The target was 5-carboxymethyl-2-hydroxymuconate isomerase from Burkholderiaceae.

Target sequence: MRARRTGMPYDAGFPPSTGPGSMPHLVIELTENTRLTCSQEELLDEANAALLSSGQFQEPDIKSRCVTLSTYRQGTENVDRAFVHATLQILDGRDQAVRKELGQLVCNAISEMVRPGASAQSVQVSVNVVEMERATYSKQIVGG

Starting minibinder sequence: MSEEERRRQREIEQEIELLEKRLARKARELEAFAERGDERLFAKVLGMYRRVFAEYLAVLAMR

Computed backbone of the complex, before any changes:
């Protein structure tokens, strides 16, 4: 359990159901030769659980997806390589320590589901945490 | 011992290490969900923990 660092002087006016972290989008891009120990749906379940465990988000707001890359390059050498790169988009306002922790949670969750190929293959896992401007962010719930 | 057997043993040890990391992460998730009182999520993650633990014991037996 990690104590949050205060980066905002108040949080008055938040609706009870939306909390301060009511928006993450996660995109996981994987080279098609990446070997997973689970399905891509299970990978997304693992990443969502990790994000939820941070206490930063409401469960229904965590939205994730996989994109399998059939066209890719890593470096300039013809060797057996694979990569997984995730982009986590969150609303601005969290301090850097919290953003680092969120990226690490995602990176760990993904890395633990990736199975190395032949002994020579390496898989790089990376996560970029991107802030979105609250002032220009729009969200609407349709239905029930 | 052959090079193939040495490689197999290294792969087993790598798998053990990976499974231990997954168990530790699941345990932290269980603690977080228990602390917040979310019984449904706790039960779901507990099921995942149990599956990982069974795999861990199976791989340990190959050591």
């Amino acid at each position: 359990m990690r104590a949050r660092r205060t980066g905002m002087p108040y949080d008055a006016g938040f609706p009870p159901s939306t909390g301060p972290g009511s928006m993450p989008h996660l995109v996981i891009e994987l080279t098609e030769n990446t070997r997973l120990t689970c399905s891509q749906e299970e990978l997304l379940d693992e990443a969502n659980a990790a994000l939820l465990s941070s206490g930063q988000f409401q469960e229904p707001d965590i939205k994730s997806r996989c994109v399998t890359l059939s066209t890719y390059r890593q470096g300039t050498e013809n060797v057996d390589r694979a990569f997984v790169h995730a982009t986590l988009q969150i609303l601005d306002g969290r301090d850097q320590a919290v953003r680092k922790e969120l990226g690490q949670l995602v990176c760990n969750a993904i890395s633990e589901m990736v199975r190395p190929g032949a002994s020579a293959q390496s898989v790089q896992v990376s996560v970029n945490v991107v802030e979105m401007e609250r002032a220009t962010y729009s969200k609407q719930i349709v239905g029930g | 011992m052959s090079e193939e057997e040495r490689r197999r043993q290294r792969e087993i040890e790598q798998e053990i290490e990976l499974l231990e990391k997954r168990l530790a992460r699941k345990a932290r998730e269980l603690e977080a969900f228990a602390e917040r009182g979310d019984e449904r999520l706790f039960a779901k993650v507990l099921g995942m923990y149990r599956r990982v633990f069974a795999e861990y014991l199976a791989v340990l037996a190959m050591r």

All structures and binding effects here were predicted from computer models, and none was measured.

## Round 1: R25I/F33M/R40K

In the starting binder, R25 formed salt bridges with target E46 and E112 and lay against A109. Binder F33 covered target L52 and S53, while binder R40 grazed target E59. The R25I/F33M/R40K variant was predicted to be far less able to bind, and the starting design remained the parent.

The variant could not be placed reliably on the target. Removing a positive charge from between acidic side chains was a plausible cause, although the other mutations may have contributed.

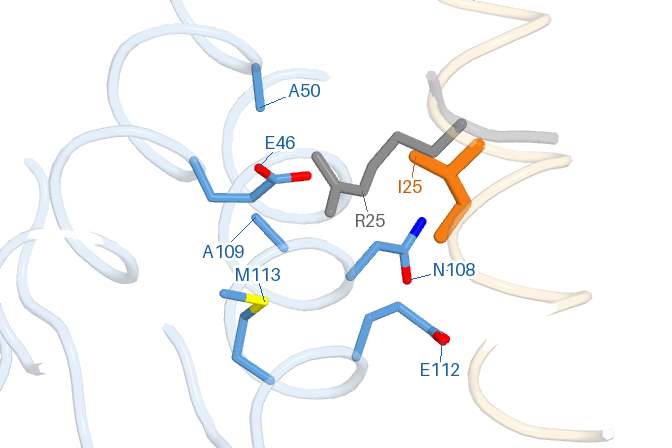
R25I is shown near target E46, A109 and E112, with the old side chain gray, the new one orange and target residues blue. Each close-up shows one of several predicted models, with close polar atoms joined by dashes; the text goes by what most predictions agree on, which may be fewer bonds.

## Round 2: R36M/E55R

Binder R36 donated a hydrogen bond to the backbone of target L52, whereas E55, on the binder's second helix, had no stable partner. The predicted effect of R36M/E55R, judged against the parent, was a reduction in binding, and the pair was discarded.

No dependable model of the complex emerged. Methionine cannot replace arginine's side-chain hydrogen bond, which may have mattered in this parent, but neither mutation was tested alone.

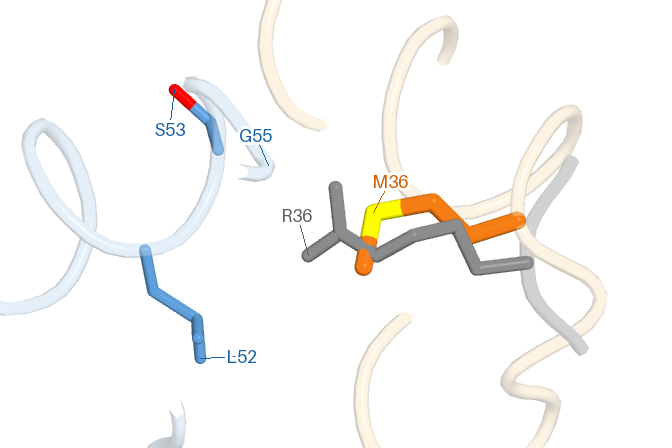
R36M is shown beside target L52, S53 and G55.

## Round 3: K26L/E29I/E39P

Binder K26 formed a salt bridge with target E46. Binder E29 rested on target A49 and S53, close to the like charge of E46, and binder E39 made no lasting contact. Applied to this parent, K26L/E29I/E39P was predicted to benefit binding, and the variant became the new parent.

L26 packed against target E46, I29 covered target A49, A50 and S53, and P39 stayed out of the interface. Binder R22 now paired with target E46, and binder E15 and L18 reached target R115, although binder A32 left target S53. Isoleucine probably suited the small, nonpolar alanines while relieving charge repulsion, but its contribution was not isolated.

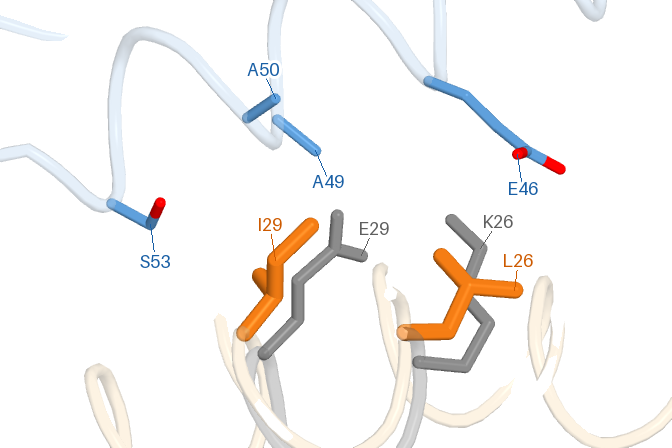
E29I and K26L are shown with target E46, A49, A50 and S53.

## Round 4: R28E/L46M

Neither R28 nor L46 of the binder touched the target consistently. R28E/L46M was likely a setback for binding, according to the prediction, and was not kept.

The new side chains also lacked steady partners. Binder R25 lost its salt bridge to target E46, while binder L18, R25 and M48 gained packing against target T37, N108 and E46, respectively. These shifts did not clearly explain the result, though added negative charge may have been unfavorable near an acidic surface.

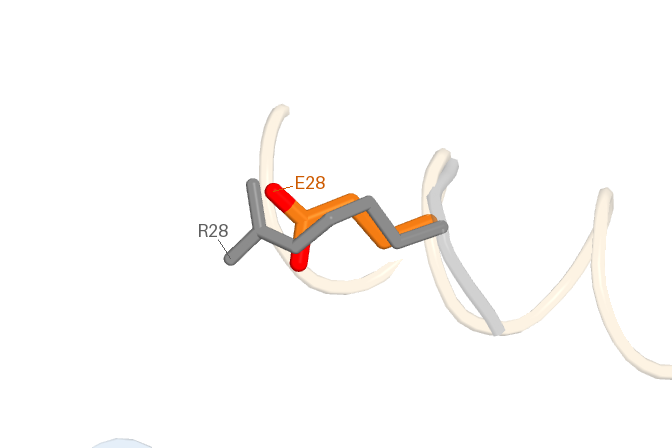
R28E is shown with no target residue close enough to draw.

## Round 5: Q14I/R36M

Binder Q14 only brushed target P116, and binder R36 was hydrogen bonded to the backbone of target L52 and S53. In the models, Q14I/R36M made the design bind better, and both mutations were carried forward.

I14 settled against target P116, and M36 against target S53. A nonpolar side chain meeting the proline ring offered a reasonable explanation. R36M had also appeared in the unsuccessful pair of round 2, but both its companion and its parent differed, so its own effect remained unknown.

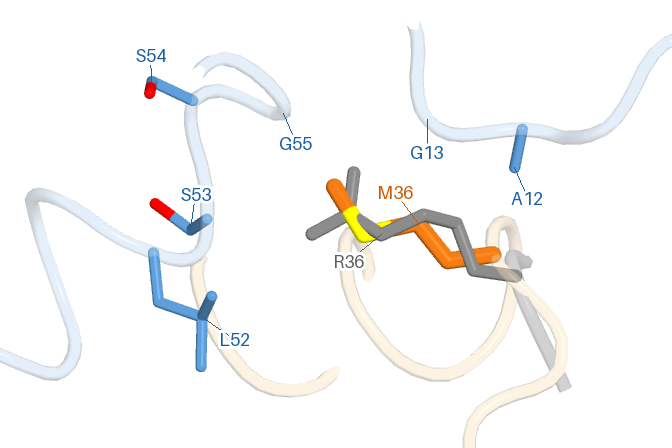
R36M is shown near target L52, S53, S54 and G55.

## Round 6: E55R/A58E

Binder E55 made glancing contact with target T37, and binder A58 had no regular partner. Relative to the parent, the computed effect of E55R/A58E on binding was an improvement, and this variant took its place.

Neither new residue engaged the target steadily. However, E11 on the binder's first helix gained a salt bridge and a backbone hydrogen bond with target R115. The benefit may therefore have been indirect, since contacts at the mutated positions did not account for it.

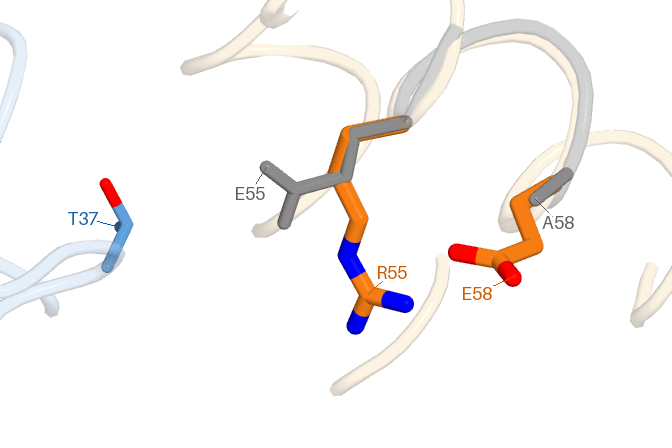
E55R and A58E are shown with target T37.

## Round 7: F33L/L41S

Binder F33 lay over target L52 and S53, while L41, on the binder's second helix, met target L52 and E59. F33L/L41S was predicted to be beneficial for binding, and the variant became the parent.

L33 retained contact with target L52, whereas S41 only skimmed target L52 and E59. Binder M36 gained packing against target G55, and binder R51 formed a salt bridge with target E42. Less bulk around target L52 may have let the helices settle more favorably, though the credit could not be divided between the mutations.

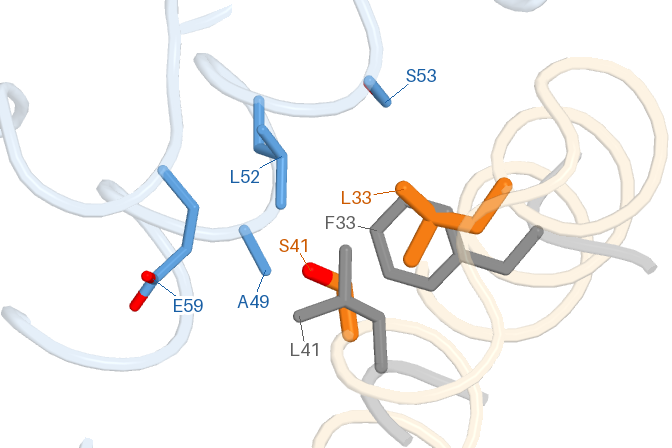
F33L and L41S are shown with target A49, L52, S53 and E59.

## Round 8: K21H/A32H

Binder K21 leaned on target E112, and binder A32 again sat against target S53. K21H/A32H was likely a large setback in predicted binding, so the parent was retained.

No reliable bound arrangement was found. Histidine lacks both the flexible reach of lysine and the compactness of alanine, so either site might have fitted poorly.

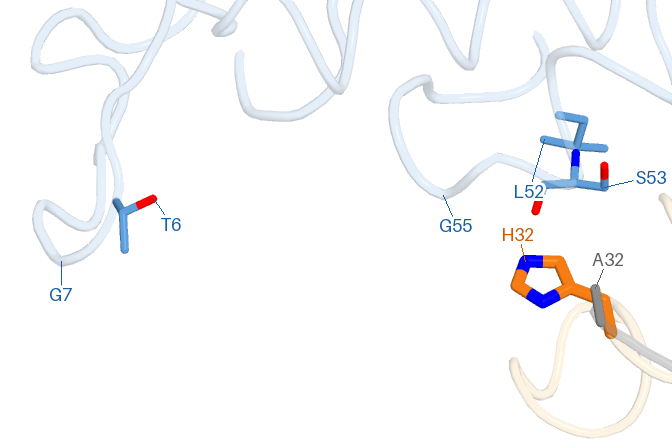
A32H is shown near target L52, S53 and G55.

## Round 9: L18K/L26Y

Binder L18 nestled among target T37, E112 and R115, and binder L26 touched target E46. As modelled, L18K/L26Y made the design bind far worse, and it was set aside.

The new contacts could not be assigned with confidence. Lysine may have brought an unfavorable charge toward target R115, and tyrosine may have been too large beside target E46. Leucine can suit such sites because even charged side chains offer nonpolar carbon segments for packing.

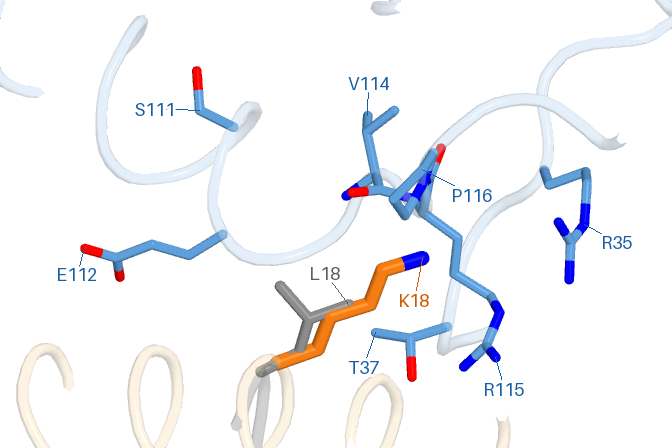
L18K is overlaid on the parent's pose near target T37, E112 and R115.

## Round 10: E11Y/K21M

Binder E11 formed salt bridges with target R35 and R115, plus a backbone hydrogen bond with the latter. Binder K21 lay along target E112. The E11Y/K21M variant was expected to be less able to bind and was not adopted.

M21 preserved the packing against target E112, but Y11 scarcely reached target R35. Among other shifts, binder R51 lost its salt bridge to target E42, and binder E15 gained a hydrogen bond to target T37. Losing the acidic partner of the target arginines seemed the likeliest cause.

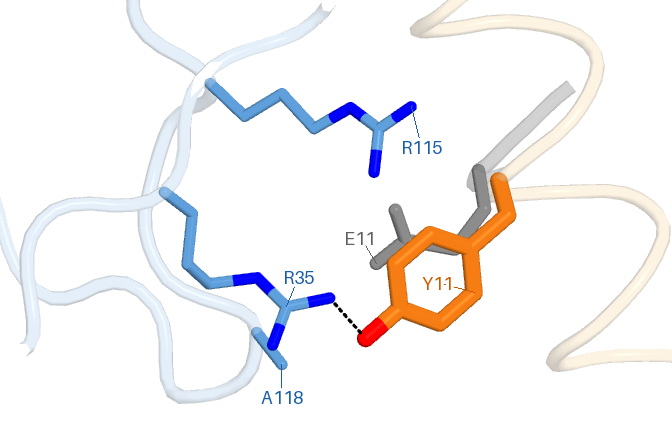
E11Y is shown with target R35, R115 and A118.

## Round 11: R22E/A32L

Binder R22 paired with target E46 and rested against E112 and M113, while binder A32 adjoined target S53. The predicted effect of R22E/A32L was a large reduction in binding, leaving the parent unchanged.

The models gave no trustworthy placement. Charge reversal at binder position 22 probably turned attraction to the target glutamates into repulsion, and leucine at position 32 may have added crowding.

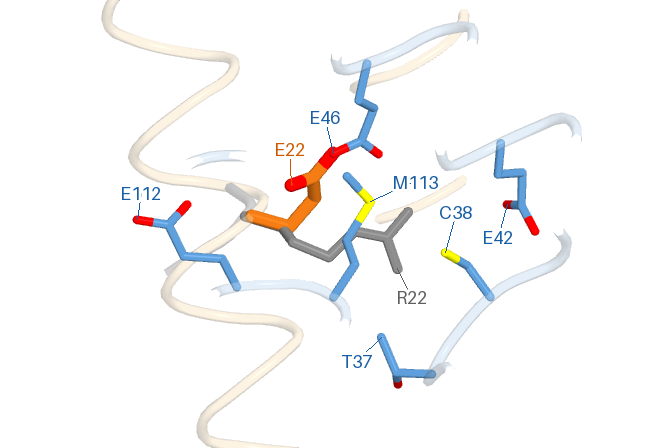
R22E is superimposed on the parent's pose near target E46, E112 and M113.

## Round 12: I14E/A32R/M36R

Binder I14, A32 and M36 contacted target P116, S53 and G55, respectively. Applied to the parent, I14E/A32R/M36R was predicted to be highly detrimental to binding and was rejected.

R32 formed hydrogen bonds with target S53 and a salt bridge with target E101, while R36 bonded to the backbone of target S53 and S54. Binder K44 also paired with target E59. However, E14 lost hold of target P116, binder E11 lost its salt bridges, and binder K21 left target E112. New polar contacts at one end of the helix apparently failed to repay losses toward the other.

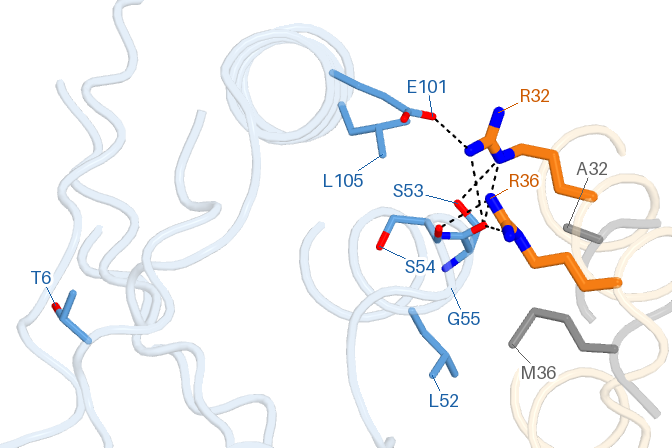
M36R and A32R are shown with target S53, S54, G55 and E101.

## Round 13: I29E/L33F

Binder I29 covered target A49, A50 and S53, and binder L33 touched target L52. I29E/L33F, which restored the starting residues at both sites, was predicted to be a major setback for binding and was dropped.

E29 kept the same neighbors, and F33 touched target S53 as well as L52. Farther away, binder E11 lost its salt bridges and binder L18 separated from target T37. Charge against the alanine patch, or extra bulk nearby, may have shifted the helix, consistent with rounds 3 and 7.

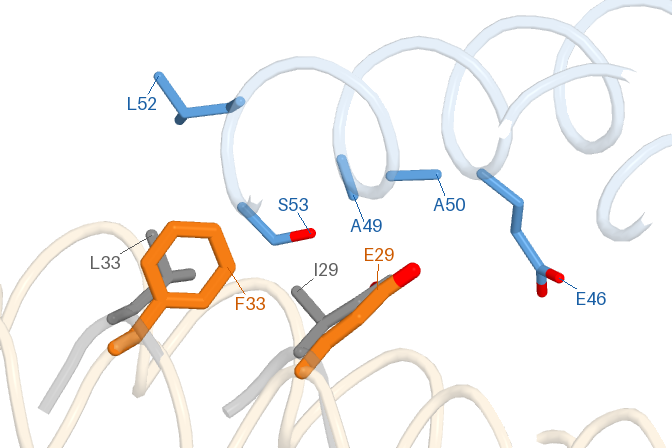
I29E and L33F are shown with target A49, A50, L52 and S53.

## Round 14: L18Y/R25K

Binder L18 fitted against target T37, E112 and R115, while binder R25 lay across target A109 and paired with E112. L18Y/R25K was computed to make the design bind far worse, and the parent stood.

The bound geometry was uncertain. Tyrosine might have overfilled the leucine site, while lysine, despite keeping the charge, lacks arginine's reach and broad hydrogen-bonding group.

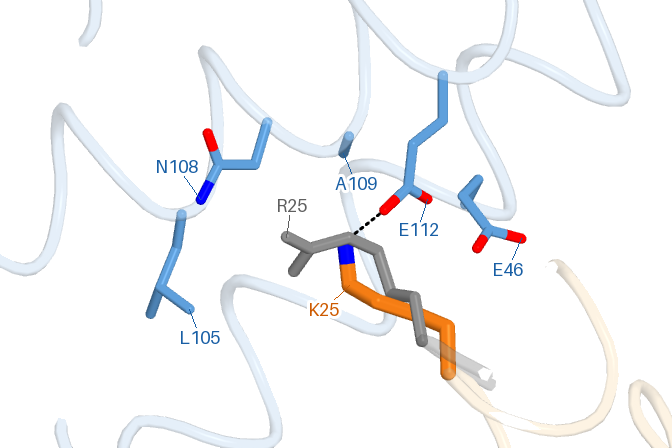
R25K is shown near target E46, A109 and E112.

## Round 15: I14V/S41T

Binder I14 rested on target P116, and binder S41 lightly touched target L52 and E59. The I14V/S41T variant was predicted to be much less able to bind and was discarded.

T41 packed against target L52, but V14 made no steady contact. Binder E11 lost its salt bridges, and binder M36 left target G55. Valine may have been too short to hold the proline, while added bulk at binder position 41 may have disturbed the fit.

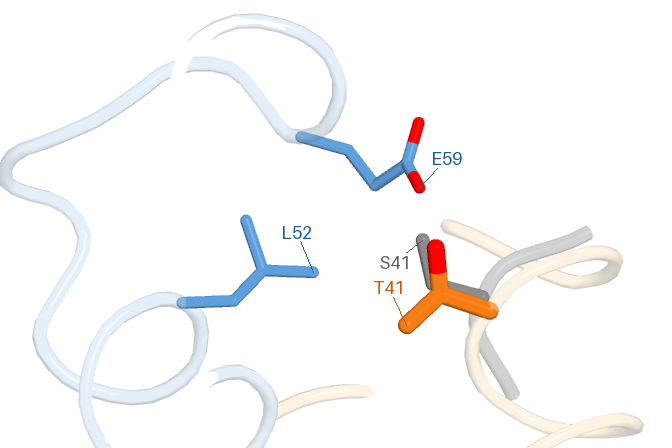
S41T is shown beside target L52 and E59.

## Round 16: R22K/R25P

Binder R22 and R25 formed salt bridges with target E46 and E112, respectively, and packed around target A109, E112 and M113. Against the parent, the predicted effect of R22K/R25P was a severe reduction in binding, and neither mutation was kept.

No convincing complex was obtained. Proline removed a charge and probably disrupted the first helix, so the result said little about lysine at position 22 alone.

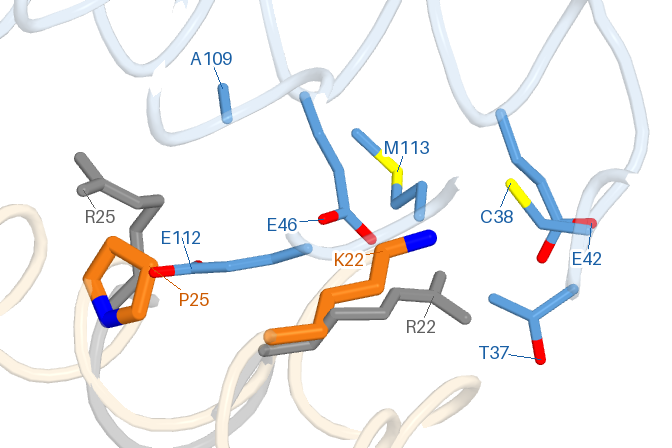
R22K and R25P are overlaid on the parent's pose near target E46, A109, E112 and M113.

## The final design

The best design arose in round 7 and carried Q14I/K26L/E29I/F33L/M36 in place of R36, together with E39P/L41S/E55R/A58E. It was predicted to bind far better than the starting design, with a confidently modelled interface.

Final sequence: MSEEERRRQREIEIEIELLEKRLARLARILEALAEMGDPRSFAKVLGMYRRVFARYLEVLAMR

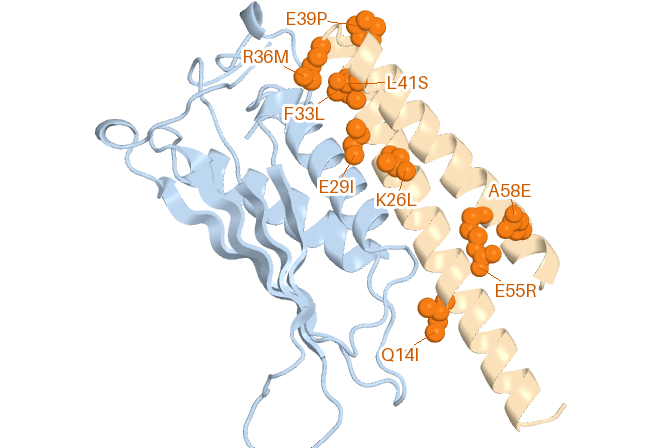
The final complex is shown with the target pale blue, the binder pale orange and side chains that differ from the start as orange spheres.

The predictions favored a first helix that matched the target's changing chemistry along its length. At one end, acidic binder E11 met target R35 and R115, isoleucine at position 14 reached target P116, and binder L18 packed beside target T37. In the middle, binder R22 and R25 complemented target E46 and E112, supported by packing from binder K21 and L26. At the other end, nonpolar binder I29, A32, L33 and M36 covered the target surface from A49 to G55. The second helix contributed a small S41, packing by M48 against target D45 and A49, and a salt bridge from R51 to target E42.

Because mutations were always combined, these individual preferences remained inferences. The predictions argued against replacing the central arginines, placing charge at binder positions 14, 18 or 29, shortening I14, enlarging residues 18, 26, 32, 33 or 41, and putting proline in the middle of the binding helix.